# Reshaping a minibinder against a YafO family toxin

The starting design is a minibinder of 78 residues, folded into three helices. It rests its first and third helices, along with a long loop, against a YafO family toxin from a type II toxin-antitoxin system of Betaproteobacteria.

Target sequence: MATISTTQILENHFQSTGANLQRFVADFAQWKDAGSAGEDDFYEFGKDSAYVAPRVNCEKNILRHVHIVPILDENALKKWNRKWEQFGRRTSDRVLVYVNDGGDKFLLIAVLEEPDAHEIAEMKTQQHRERMELFAQIAEEFIYNGKIIA

Starting binder: GLTLRERVIALHKEVMKIQRAIKEKTPNLEVAGDDEPWTEEDDKKLEKLAGAAGVDYEKFKKLLDKLDKDQAEWLRNQ

Predicted structure:
Amino acid sequence: MATISTTQILENHFQSTGANLQRFVADFAQWKDAGSAGEDDFYEFGKDSAYVAPRVNCEKNILRHVHIVPILDENALKKWNRKWEQFGRRTSDRVLVYVNDGGDKFLLIAVLEEPDAHEIAEMKTQQHRERMELFAQIAEEFIYNGKIIA
Amino acid sequence: GLTLRERVIALHKEVMKIQRAIKEKTPNLEVAGDDEPWTEEDDKKLEKLAGAAGVDYEKFKKLLDKLDKDQAEWLRNQ
């Protein structure tokens, strides 16, 4: 059974947009508990994969992101509704950055919003690199020290 | 009565059942790629894929249109 924690970054983001964090956390937990057999039943979550970079404690593929239902781009939303496994898993330029501790504990770190989610993850600017490296530092403290530093 | 969120989730599940049926019949056909917008050409491809899979496209399109409508309403109320 997944145990979900959140960062202050994520809490502040949900507060600023008025979105329901408790519902989102509950949905994430249920999605993870469903496993591959039931994961397609969750409207909000799409393609889920690891970032090759940045590394967490010198290991790649630790920080993760899942695409989430887009809310700003109407065409992206139409595509979300019309594209599924045959056509690739659902993708959007809106992602939840998160990490798993290797067991049943998850830390939800931040939502990267449309239209910049993938551009930020490419880390081509100093600002984007600093942001992604902060997420890696947050993930490291969670995994190795059981602490939520942001 | 279902809440708006429950209706959106239920519509999504019905759409996914149909999409899985299409995939089982047309496993090598694709629509818009990950980095491409959805266009009218993709609508035509979807109709063709549905037809090849024996899916009633008019019913499928009605489900998609209702999902789009209910989802837009849900997002306005967030």

On the binder's first helix, V8 and H12 lie against target Y43, while R5 and R20 form salt bridges with acidic target residues. The loop follows the target's lysine-rich stretch, laying binder W38 across target K79 and R82. From the third helix, binder D68 and Q71 hydrogen-bond to target N81.

All structures and effects here come from computational prediction and assessment of the interface, not from measurement. Each round changes the working design, meaning the best one so far.

## Round 1: R20→Y

For this binder, R20→Y in the first helix is predicted to be binding-neutral. The arginine forms a salt bridge with target D40, whereas the tyrosine only grazes target D40, W84, F87 and G88. That charge pair appears dispensable, but replacing it brings no gain, so R20 stays.

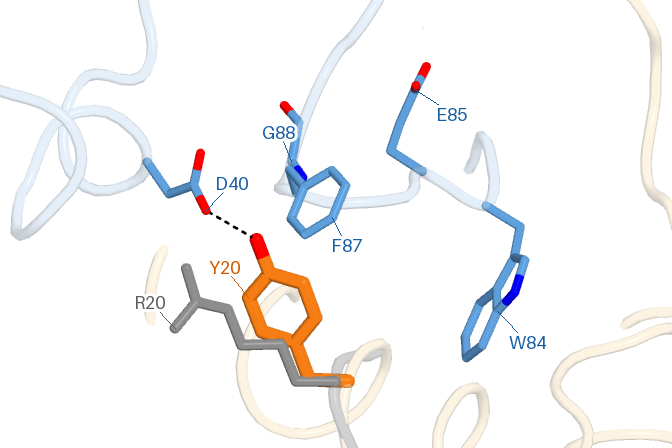
R20→Y, with the old side chain in gray, the new one in orange, and target D40, W84, E85, F87 and G88 in blue. Each close-up shows one of several predicted models, with close polar atoms joined by dashes; only those that persist from model to model count as bonds in the text.

## Round 2: L29→I, A32→D and W38→Y

The loop changes L29→I, A32→D and W38→Y are expected to leave this binder about as able to bind the target. The tyrosine keeps the tryptophan's backbone hydrogen bond to target N75 and lies against K78, K79, R82 and K83, suggesting that another aromatic ring can serve here.

Binder position 29 remains peripheral, and position 32 loses its backbone hydrogen bond to target K83, which also swaps its salt-bridge partner from binder D34 to D42. The set is not kept.

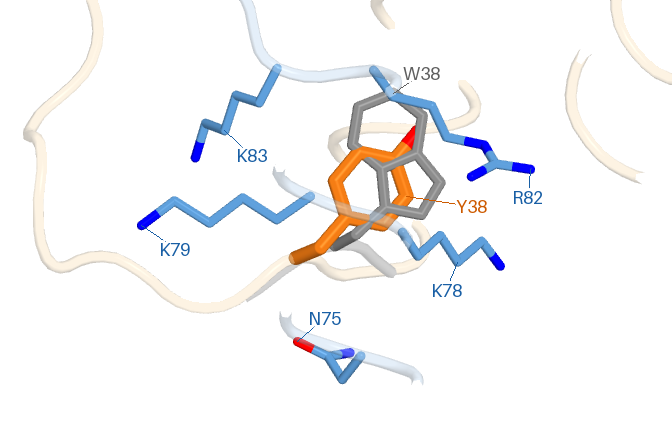
W38→Y beside target N75, K78, K79, R82 and K83.

## Round 3: G33→Q

The model suggests that G33→Q leaves affinity about where it was. This loop residue hydrogen-bonds to target K79 through its backbone, which glutamine can do as well as glycine. Binder Q71 loses its hydrogen bond to target Y43, among other shifts, at no evident cost. G33 stays.

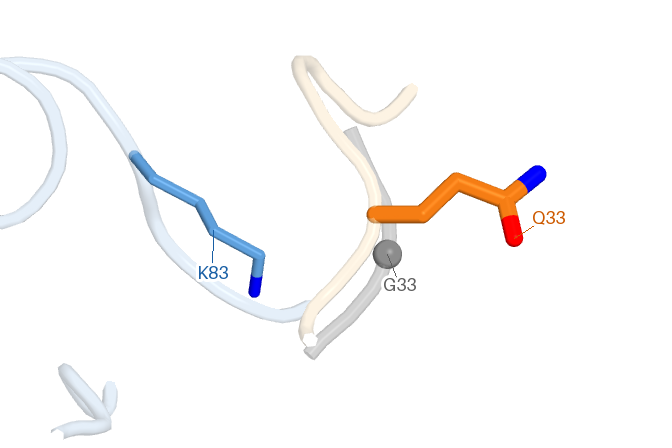
G33→Q near target K83.

## Round 4: R5→E

The R5→E variant roughly keeps its predicted affinity. On the first helix, the arginine pairs with target D27 and E44 but sits close to the like charge of target R23. Glutamate gives up the acidic partners and pairs with R23 instead. This mixed patch seems to accommodate either charge, and the working design retains R5.

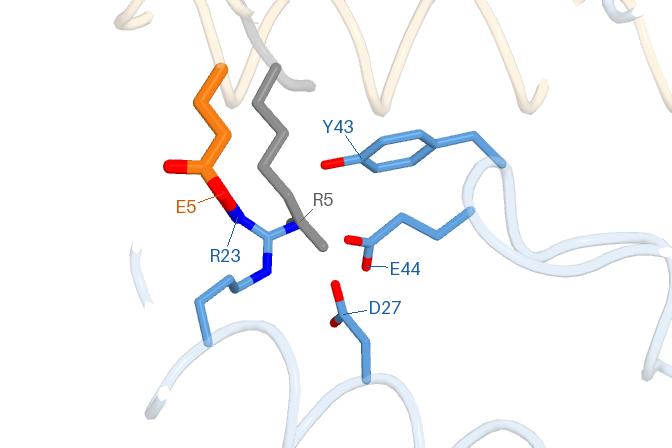
R5→E among target R23, D27, Y43 and E44.

## Round 5: K13→R, I22→S and T26→Y

Predicted binding under K13→R, I22→S and T26→Y is severely impaired. Beforehand, first-helix residues K13 and I22 rest on target D41 and skim target Q86, respectively, while loop residue T26 has no stable partner. The variant cannot be placed reliably on the target, so contacts do not reveal which change is responsible. All three are dropped.

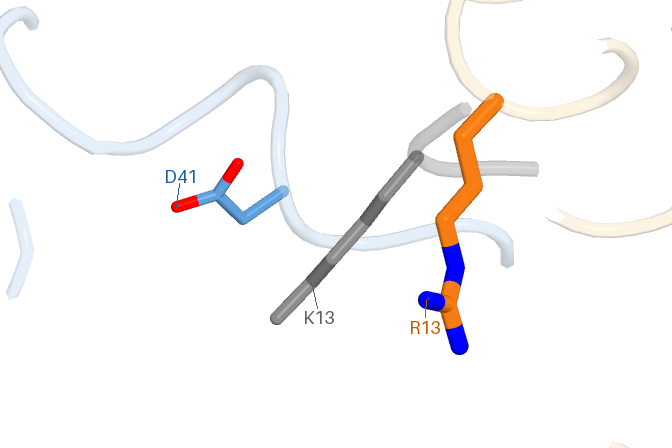
K13→R near target D41, with the variant laid onto the earlier design's pose.

## Round 6: R5→Y, M16→I and D43→L

For this binder, combining R5→Y, M16→I and D43→L greatly hinders modelled binding. In the working design, R5 has its salt bridges, M16 nestles against target D40 and W84, and binder D43 on the second helix just reaches target R82.

A branched isoleucine might fit poorly where flexible methionine lies, but with no dependable model of the complex and three changes at once, that is conjecture. None is kept.

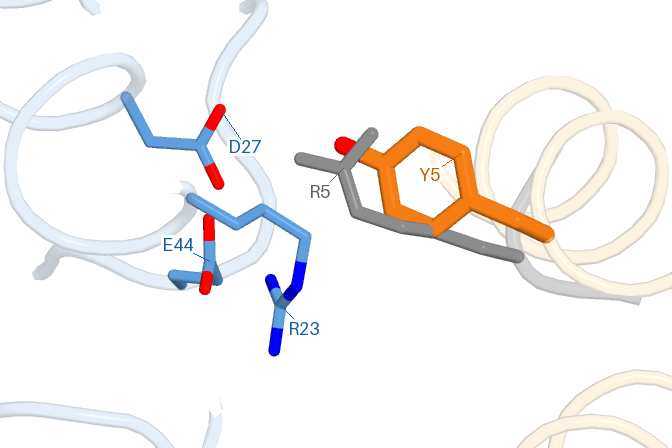
R5→Y overlaid on the earlier pose, beside target R23, D27 and E44.

## Round 7: R5→L, R20→P and L29→A

The R5→L, R20→P and L29→A variant is predicted to be far less able to bind the target. It removes the arginines that pair with target D27, E44 and D40, and shortens a loop leucine that brushes target F87.

Proline lacks the backbone NH that a helix relies on, so it may distort the first helix. No convincing bound arrangement emerges to check this against, and the working design stands.

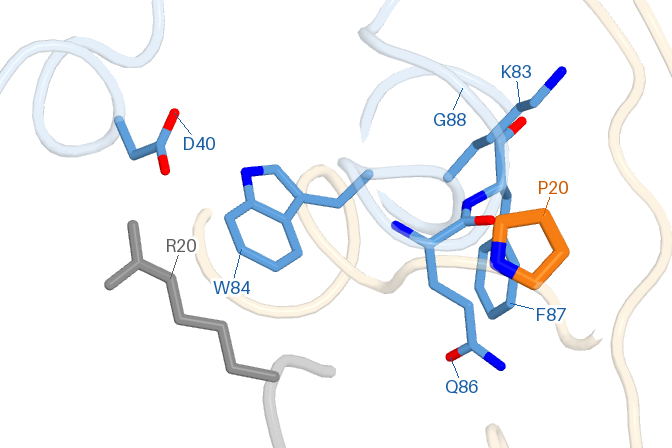
R20→P superimposed on the earlier pose, near target D40, K83, W84 and F87.

## Round 8: A32→G

The model suggests that A32→G leaves affinity higher than before. Contacts at this loop position do not explain the gain: alanine makes a backbone hydrogen bond to target K83, while glycine hardly meets it.

Elsewhere, binder I9, H12 and W74 gain packing against target Y43, D41 and R23, respectively, while the losses include the salt bridge from binder R5 to target E44. Glycine's backbone freedom may let the binder settle differently. G32 enters the working design.

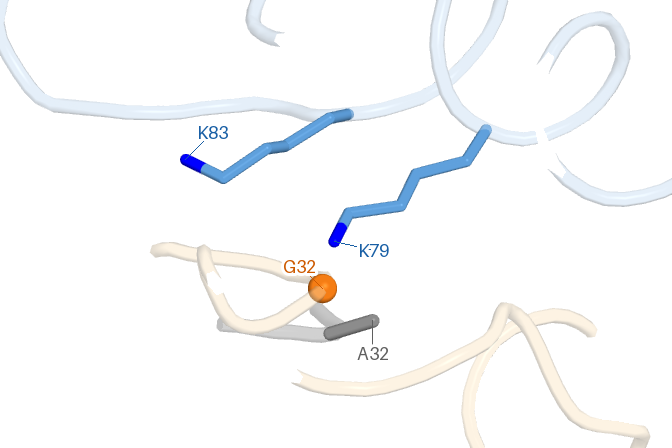
A32→G beside target K79 and K83.

## Round 9: V31→Q

The V31→Q variant loses a great deal of predicted affinity. In the working design, this loop valine leans on target W84, and their backbones share a hydrogen bond. Glutamine keeps the packing but loses the bond, and the binder's first helix loses contacts with target D40, D41 and Y43.

Valine favors an extended backbone, which may hold the loop in register with the target. V31 stays.

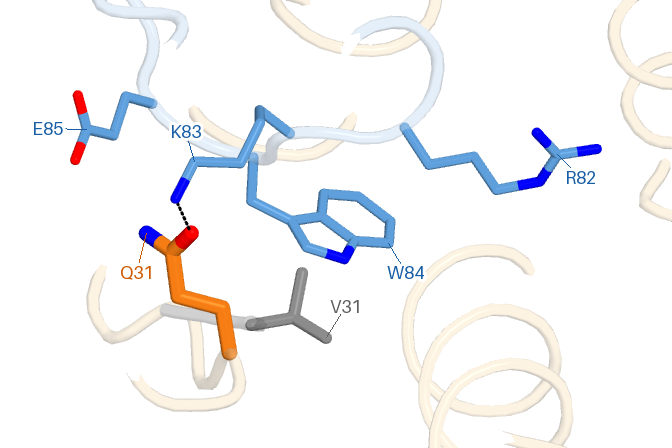
V31→Q alongside target R82, K83, W84 and E85.

## Round 10: W74→F

Modelled binding under W74→F is improved. The third-helix tryptophan touches target R23 and Y43, while phenylalanine keeps only Y43. No new contact accounts for the gain, though the smaller ring may fit more comfortably beside that tyrosine. F74 is carried forward with G32.

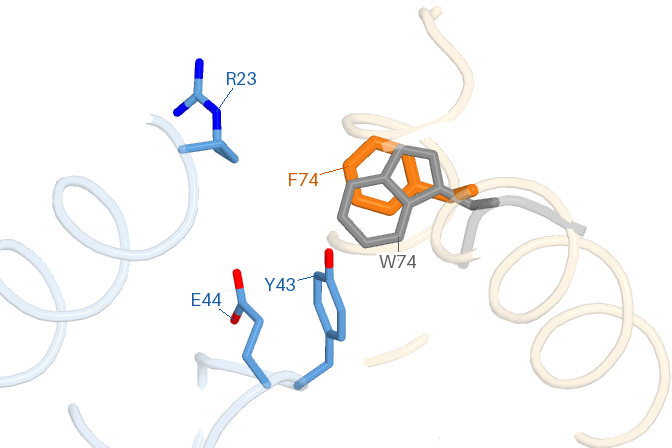
W74→F with target R23, Y43 and E44.

## Round 11: V55→I

For this binder, V55→I is computed to be binding-neutral. Neither side chain makes lasting contact with the target from this loop position, so the extra carbon probably matters little to the interface. The change is not adopted.

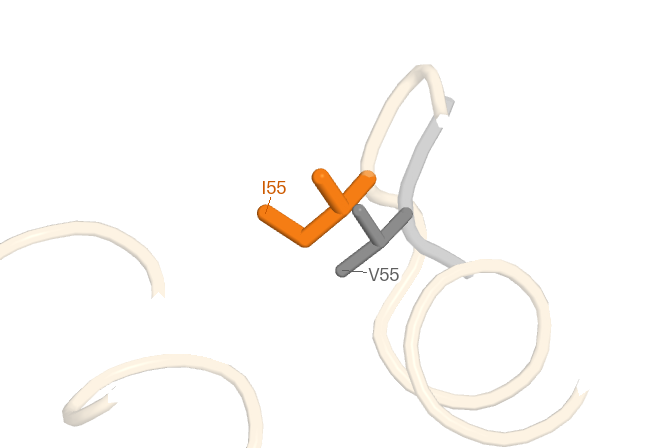
V55→I, with no target residue close enough to be drawn.

## Round 12: V15→Q, D68→W and Q71→Y

Together, V15→Q, D68→W and Q71→Y are expected to leave this binder much less able to bind the target. On the third helix, D68 and Q71 lose their hydrogen bonds to target N81, and D68 its salt bridge to target R82. The tryptophan instead presses on target L77 and N81, and the tyrosine reaches target Y43, E44 and V69.

On the first helix, Q15 adds hydrogen bonds to target R90 and the backbone of N81, a residue the valine only skimmed. The large rings may crowd the interface despite these new contacts, but no change is tested alone. The set is discarded.

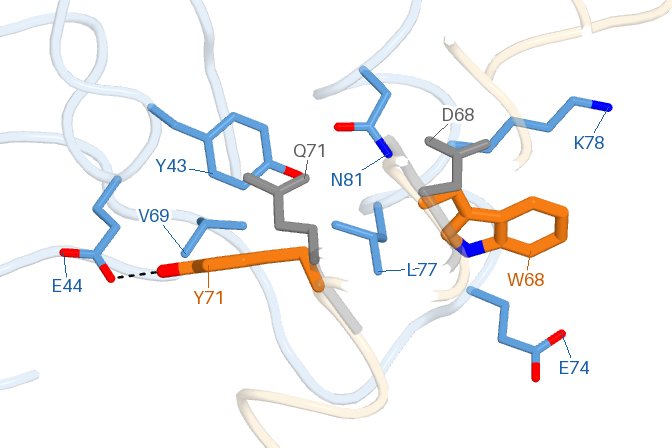
D68→W and Q71→Y facing target Y43, E44, V69, L77 and N81.

## Round 13: H12→N, Q19→H and D68→G

The model suggests that H12→N, Q19→H and D68→G together raise affinity. Binder H12 hydrogen-bonds to the backbone of target D40 and lies against D41, F42 and Y43. The compact asparagine, whose amide can both donate and accept hydrogen bonds, stays on target Y43 while bonding to R90 and the D41 backbone.

Binder H19 keeps the glutamine's bond to the backbone of target N81 and shifts its packing from target W84 to R82. Binder G68 gives up the aspartate's links to target N81 and R82. The credit belongs to the set, and all three join the working design.

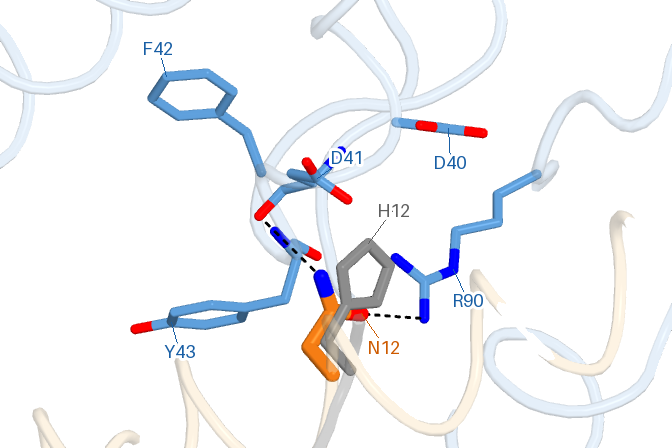
H12→N among target D40, D41, F42, Y43 and R90.

## Round 14: W38→L, G68→N and R76→F

The W38→L, G68→N and R76→F variant suffers a large loss of predicted affinity. Binder W38 spans target K78, K79, R82 and K83, whereas leucine reaches only R82 and loses the backbone bond to target N75. Salt bridges to target K78 and K83 also disappear.

On the third helix, N68 restores a hydrogen bond to target N81, and F76 trades a bond to the backbone of target I71 for packing on I71, D73 and E74. Aromatic faces suit lysine and arginine side chains, so losing the ring at position 38 is a plausible but unproven cause. Nothing is carried forward.

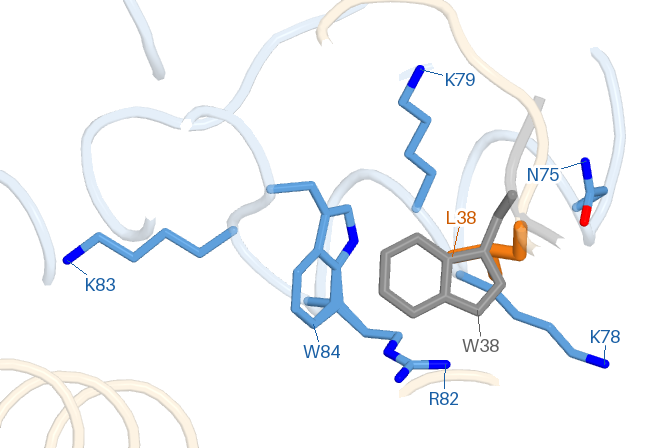
W38→L beside target N75, K78, K79, R82 and K83.

## Round 15: N12→H, L64→D and Q71→T

Computed binding under N12→H, L64→D and Q71→T is badly impaired. The changes remove the asparagine that links target D41 and R90, the third-helix leucine covering target N81 and R82, and the glutamine that bonds to N81.

Burying a charge in place of leucine could be costly, and threonine may be too short to do the glutamine's job. The variant's placement is too uncertain to confirm either idea, and it is set aside.

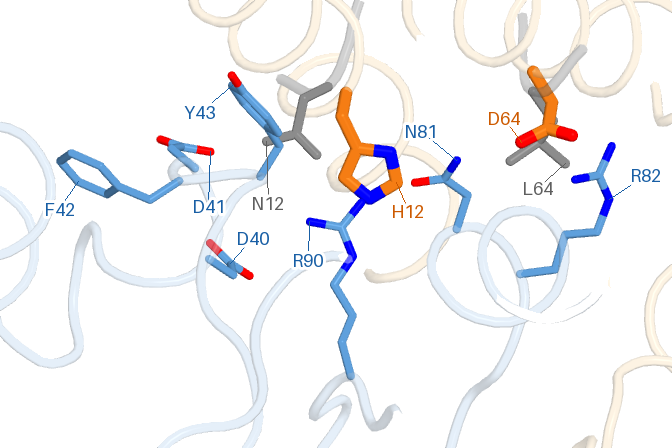
N12→H and L64→D laid onto the earlier pose, with target D41, Y43, N81, R82 and R90.

## Round 16: V15→A

For this binder, V15→A makes little difference to predicted binding. The first-helix valine has only a glancing contact with target N81, so little seems to be lost when alanine falls out of reach. Binder M16 gains packing against target R90 without a clear benefit, and V15 stays.

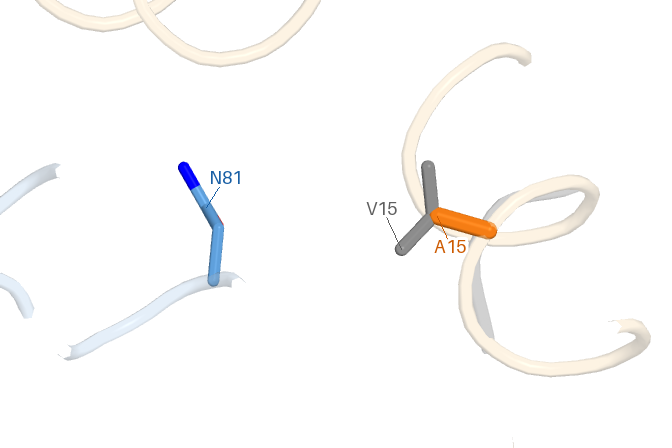
V15→A near target N81.

## The resulting design

The best design is the one from round 13, carrying H12→N, Q19→H, A32→G, D68→G and W74→F. It is predicted to bind far better than the start, and its interface is modelled with confidence.

Final binder: GLTLRERVIALNKEVMKIHRAIKEKTPNLEVGGDDEPWTEEDDKKLEKLAGAAGVDYEKFKKLLDKLGKDQAEFLRNQ

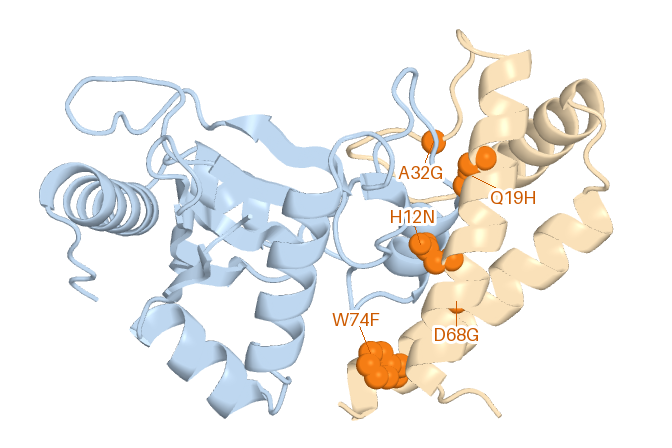
The whole final complex, with the target in pale blue, the binder in pale orange, and side chains that differ from the start as orange spheres.

## What this target wants from a binder

On the first helix, the predictions favor hydrophobic V8 and I9 against target Y43, alongside polar side chains that reach the target's backbone. Binder N12 and H19 fill that role, though they are favored only as a set with G68. The salt bridges from binder R5 and R20 each look negotiable.

In the loop, the predictions favor valine at 31, paired with the backbone of target W84, and glycine at 32. Position 38 appears to need an aromatic ring across the target's lysines and R82. On the third helix, they prefer phenylalanine to tryptophan at 74, and the best design keeps nonpolar L64 and the amide of Q71 against target N81.

The clearest single change to avoid is V31→Q. Proline in the first helix, leucine at 38, aspartate at 64, threonine at 71 and bulky rings at 68 and 71 also deserve caution, although each is predicted to fare badly only in combination with other changes.